The binder covers a mostly helical surface of the bacterial flagellar protein FliJ, where hydrophobic side chains lie among polar and charged ones. It is a 92-residue minibinder that meets this surface with its third helix, the site of every swap below.

Target sequence: MSNVISLRAYKALKNSDSEILAYQAKILSLSKVELLEEMVRFQEERKVLGKLSPDLMEKGRHLFRALEETADSSELKILSRSYRRHLDYEIAAQKERNGQS

Starting binder: SSEVEEALKTAEKLLKELQEIEARGNASKEEYEKLFKKIRKKLKKIIQVLQKEPSLTPENRIIVKFIALTEGAWDQIAEFVLIHLIKILRQQ

Predicted structure:
Amino acid sequence: MSNVISLRAYKALKNSDSEILAYQAKILSLSKVELLEEMVRFQEERKVLGKLSPDLMEKGRHLFRALEETADSSELKILSRSYRRHLDYEIAAQKERNGQS
Amino acid sequence: SSEVEEALKTAEKLLKELQEIEARGNASKEEYEKLFKKIRKKLKKIIQVLQKEPSLTPENRIIVKFIALTEGAWDQIAEFVLIHLIKILRQQ
């Protein structure tokens, strides 16, 4: 059994790669309405946590870029872009304060 | 409705004020703070009117909910929030 791994290691491998790639694939497959619903869930999760977790930072980057790209009105595109830029600023500020990488 | 018309007029006025103060380029910190305090107060009222509007489309309901949830960012994105709310209000 040359490929035996612990259950903990198996779970970590599944989480680190598949969750990020699965989220990216999910976002790319969503309709505009579904992306808008995901946008609300993102803000609700952020409010519950009280901060931008590393997981939420990655989700937000993909989500708001996809919203900007799929927007079918200039108003929604501009709102999405504006919020994405604000989010990028918050991520950079949080990383500077924490010193994490 | 009359609440929608009043909210539209309020949003249009705020957007104009925001664009005018930005165009002048010489407003003080205190002038910005006063304007954004007014904007935040009026945005709460405008959102309340829209959240109660029975004719709002499902898509617009989701957008209004998102905007409400971004209250902490309103100073940063106010112009674009106002632009989108005006679009929604005009559709009513």

All structures and binding outcomes here are computed rather than measured.

## Variant 1

Binder I77 rests against target S82 and Y83. What does I77S do?

The modelled interaction gets much weaker, with no reliable placement of the binder. Serine is probably too small and polar to replace that packing.

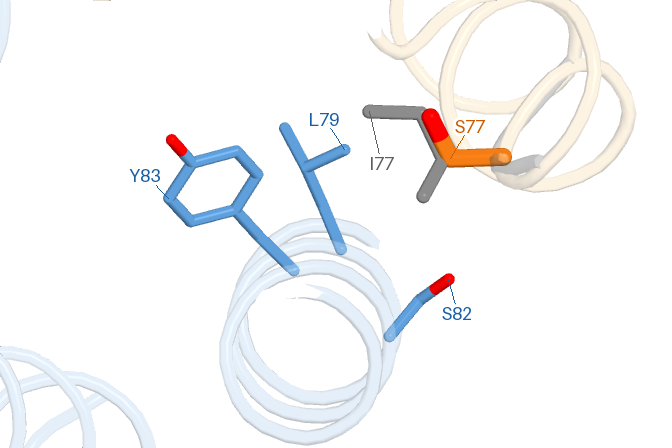
I77S, laid onto the earlier pose, near target L79, S82 and Y83, with the old side chain gray, the new one orange and target residues blue. Only one of the repeated predictions is pictured each time, with dashes for its possible hydrogen bonds; only those that persist from model to model count as bonds in the text.

## Variant 2

Binder F66 nestles among target M39, Q43, F64 and Y83, while Q76 meets target H86 and I77 meets target S82 and Y83. How does F66V/Q76S/I77Q fare?

Predicted binding is far weaker, and the pose becomes uncertain. Lost hydrophobic packing is a plausible cause, though no single swap can be blamed.

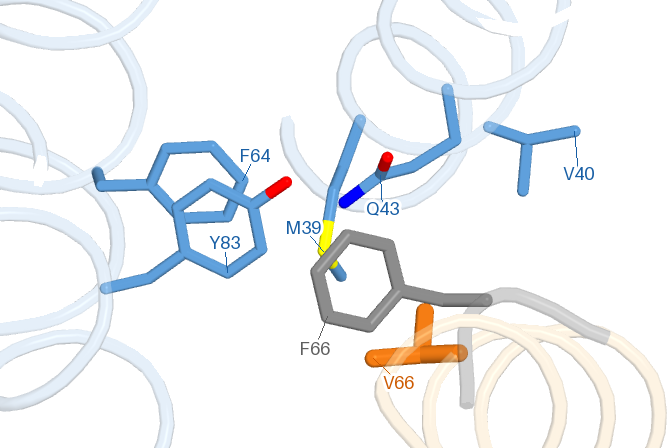
F66V beside target M39, V40, Q43, F64 and Y83.

## Variant 3

Binder I67 contacts target L79, which binder V81 only grazes, and F80 covers target I78, L79 and S82. What follows from I67V/F80L/V81I?

The modelled interaction weakens sharply, leaving the starting design as the running best. All three positions stay hydrophobic, which suggests that shape matters, but there is no dependable pose to show how.

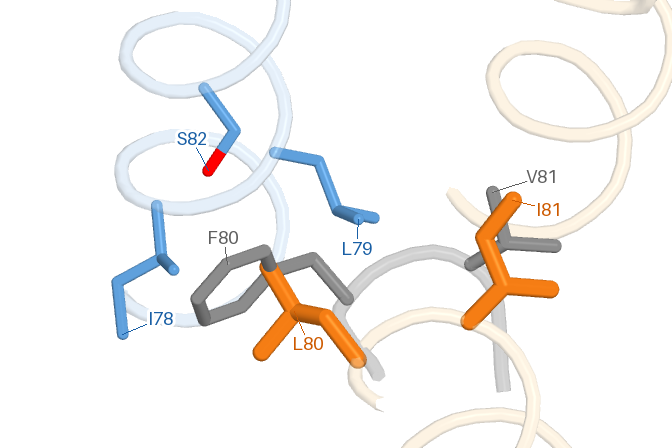
F80L and V81I near target I78, L79 and S82.

## Variant 4

Binder P58 has no consistent partner, A73 touches target H86, and F80 lies over target I78, L79 and S82. What happens with P58K/A73Q/F80L?

The modelled interaction gets stronger, and all three swaps carry forward. Q73 hydrogen-bonds to target Q43 and lies against R46 and H86. K58 brushes target V33 and E37, while L80 meets target L79, S82 and Y83. Glutamine's longer, polar side chain may suit its polar neighbours, but the gain belongs to the combination.

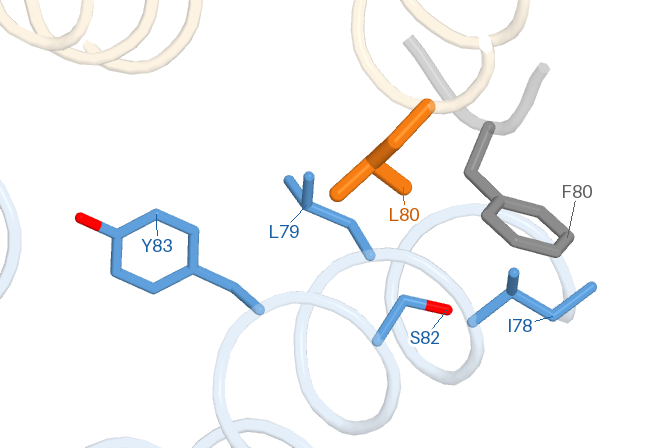
F80L with target I78, L79, S82 and Y83.

## Variant 5

Binder I62 sits against target L36 and E37. How does I62L compare?

It strengthens the modelled interaction and joins the running best. L62 keeps both partners and adds target V40, while binder K58 forms a salt bridge with target E37. Leucine branches farther from the backbone than isoleucine, which may fit this patch better.

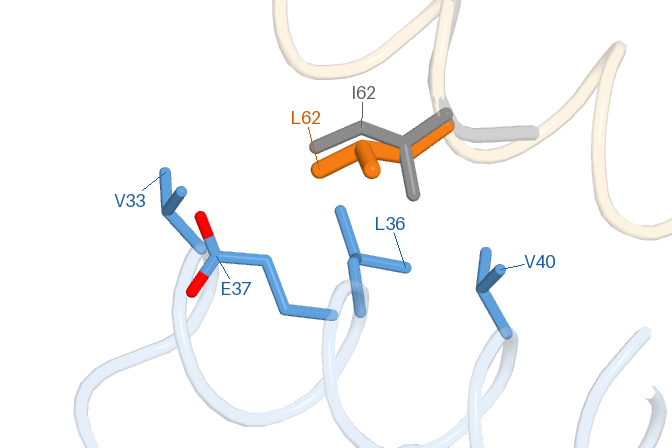
I62L beside target V33, L36, E37 and V40.

## Variant 6

Binder I63 makes only glancing contact with target L36, L76 and L79. What is the effect of I63S?

The modelled interaction becomes much weaker. S63 skims target M39, L76 and L79, and contacts elsewhere disappear, including the salt bridge from binder K65 to target E44. The light contacts at this position do not explain so large a loss, though isoleucine may help seat the helix.

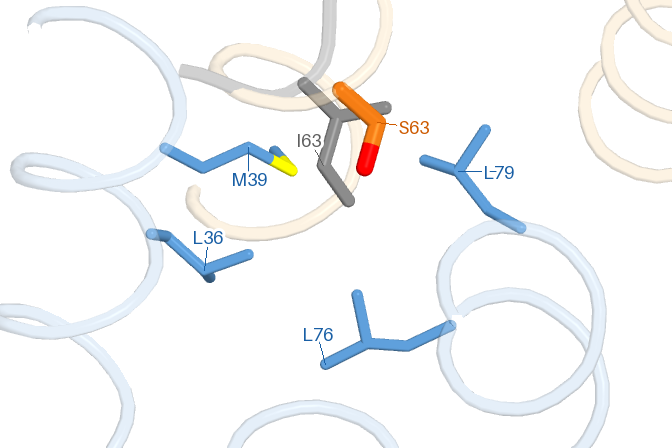
I63S near target L36, M39, L76 and L79.

## Variant 7

Binder L62 spans target L36, E37 and V40. Where does L62E lead?

Computed binding weakens greatly, and no convincing complex emerges. Glutamate would probably put a charge against hydrophobic side chains and close to the target's acidic E37.

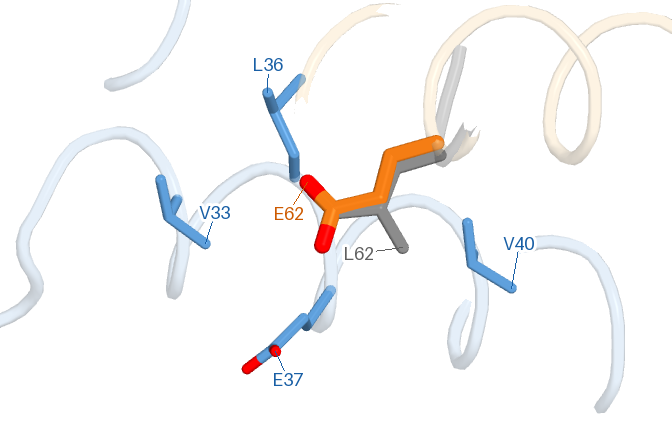
L62E, laid onto the earlier pose, with target V33, L36, E37 and V40.

## Variant 8

In the running best, binder I77 touches target Y83 and H86. What comes of I77M?

The modelled interaction is about the same, so isoleucine stays. M77 reaches target S82 as well as Y83 and H86, while binder Q73 loses its hydrogen bond to target Q43. Methionine seems to supply the hydrophobic bulk that serine lacks.

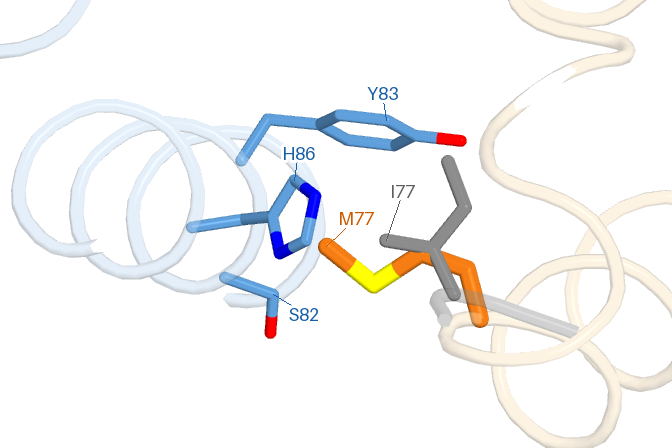
I77M beside target S82, Y83 and H86.

## Variant 9

Binder T70 is tucked against target Q43 and Y83. How does T70Q turn out?

The modelled interaction is far weaker, with the binder's position unresolved. Glutamine may be too long for the space that threonine occupies.

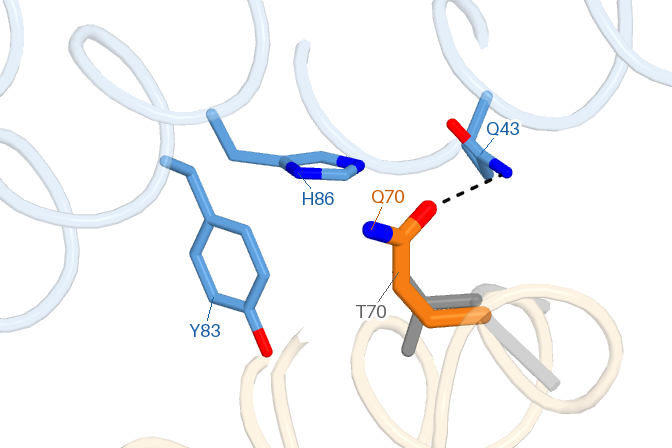
T70Q near target Q43, Y83 and H86.

## Variant 10

Binder L62 contacts target L36, V40 and the acidic E37. What does a positive charge, L62K, do here?

Predicted binding gets much weaker, and no trustworthy pose remains. Since both charges fare badly, this site probably depends on hydrophobic packing more than on pairing with target E37.

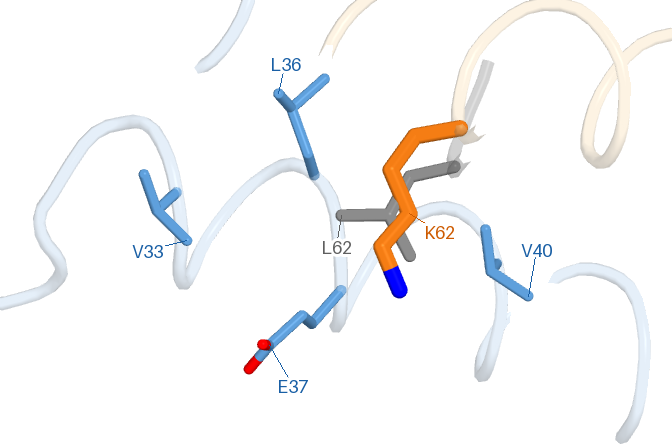
L62K with target V33, L36, E37 and V40.

## Variant 11

Binder L80 now lies against target I78, L79 and S82. What results from L80A?

The modelled interaction gets much stronger, making this the running best. A80 still touches target I78 and L79. Elsewhere, binder E59, I63 and F66 gain packing against target V33, L36 and L79, respectively, although binder I77 leaves target H86. A small side chain may let the whole helix settle more snugly.

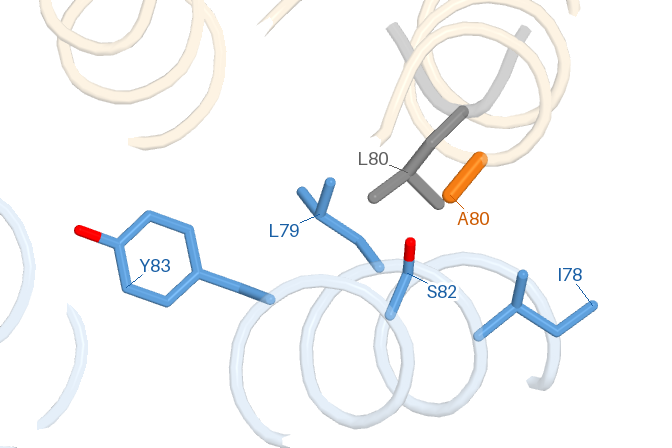
L80A beside target I78, L79, S82 and Y83.

## Variant 12

Binder Q76 touches target H86, V81 grazes target L79, and K87 makes a hydrogen bond to target S73 and a salt bridge with E75. How does Q76G/V81I/K87F compare?

The modelled interaction holds roughly steady, and the swaps are not kept. F87 rests on target S73 and E75, while G76 and I81 make only faint contact. Aromatic packing may offset the lost polar bonds, but the individual effects cannot be separated.

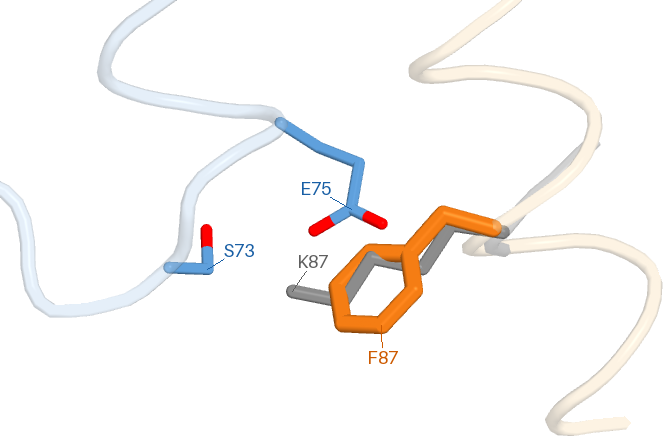
K87F near target S73 and E75.

## Variant 13

Binder L69 lies against target Q43 and E44, and its backbone hydrogen-bonds to Q43. What happens with L69P?

A much weaker modelled interaction results. P69 scarcely reaches target Q43, and binder K65 loses its salt bridge with target E44. Proline lacks the backbone amide hydrogen that a helix uses, so it probably distorts this stretch.

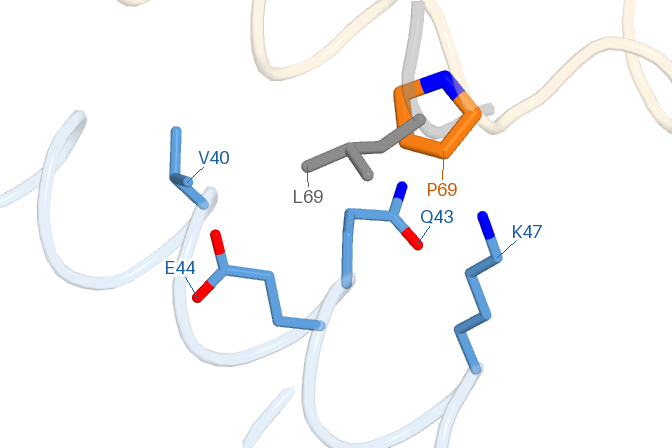
L69P with target V40, Q43, E44 and K47.

## Variant 14

Binder H84 contacts target E75, L76 and L79 and hydrogen-bonds to the backbone of E75. What does H84Q do?

Predicted binding is essentially unchanged, and histidine stays. Q84 touches target E75 and L79 and bonds to the backbone of L76, while binder K87 loses its hydrogen bond and salt bridge. Glutamine appears able to fill a similar polar role.

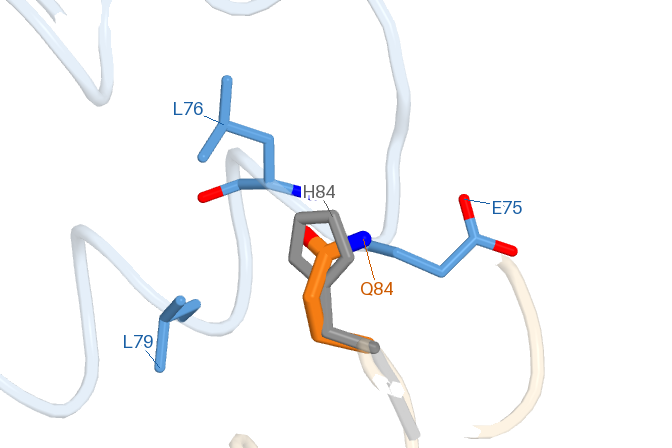
H84Q beside target E75, L76 and L79.

## Variant 15

Binder T70 still meets target Q43 and Y83. How does T70K fare?

The modelled interaction weakens greatly. K70 keeps both partners but brings its positive charge near target R46, and binder Q73 loses its hydrogen bond to target Q43. Repulsion may contribute, but neutral glutamine also fares badly, so excess length is the likelier shared cause.

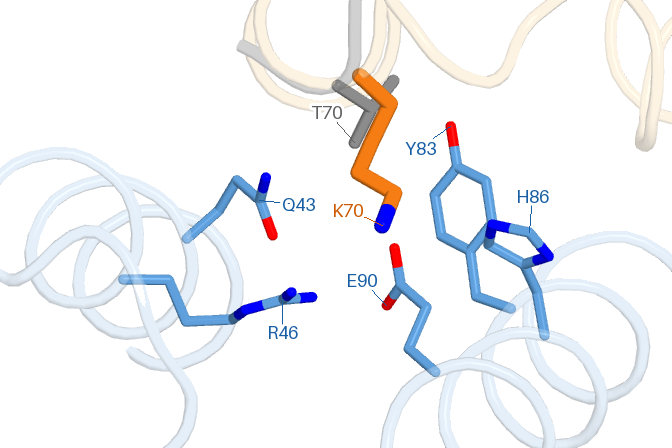
T70K near target Q43, R46, Y83, H86 and E90.

## Variant 16

Binder Q73 hydrogen-bonds to target Q43 and touches R46 and H86. What follows from Q73S?

Little changes in the modelled interaction, so glutamine is retained. S73 contacts target H86 and hydrogen-bonds to it, apparently trading one polar partner for another.

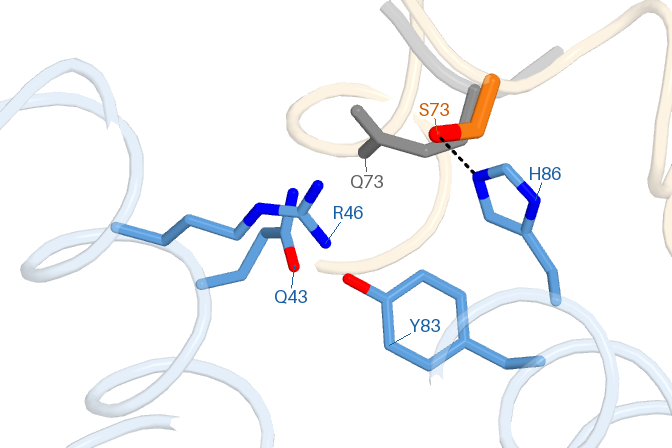
Q73S with target Q43, R46, Y83 and H86.

## What FliJ wants from a binder

The overall best is variant 11, which differs from the start by P58K/I62L/A73Q/F80A. Its interface is confidently predicted, and its modelled interaction is much stronger than that of the starting binder.

Final binder: SSEVEEALKTAEKLLKELQEIEARGNASKEEYEKLFKKIRKKLKKIIQVLQKEPSLTKENRLIVKFIALTEGQWDQIAEAVLIHLIKILRQQ

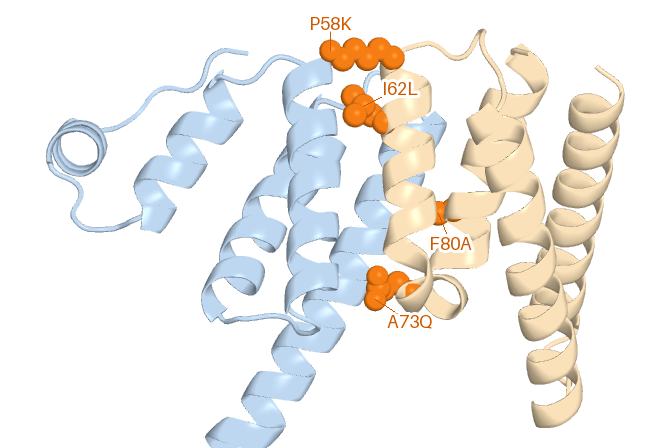
The whole final complex, with the target pale blue, the binder pale orange and side chains that differ from the start as orange spheres.

The predictions favor an unbroken helix with a hydrophobic face. Leucine suits binder position 62, against target L36 and V40, and isoleucine or methionine suits 77, against target Y83. I63 is worth keeping despite its modest contacts. F66 sits centrally among target M39, F64 and Y83, though it is never swapped alone. Compact side chains are preferred at two sites: threonine at 70 and alanine at 80.

Around this core, binder K58, E59, K65 and K87 pair with target E37, K32, E44 and E75, respectively, although the last pairing appears dispensable. Hydrogen-bonding positions allow some choice, with glutamine or serine at 73 and histidine or glutamine at 84.

The predictions disfavor either charge at binder position 62, serine at 63 or 77, long side chains at 70, and proline at 69.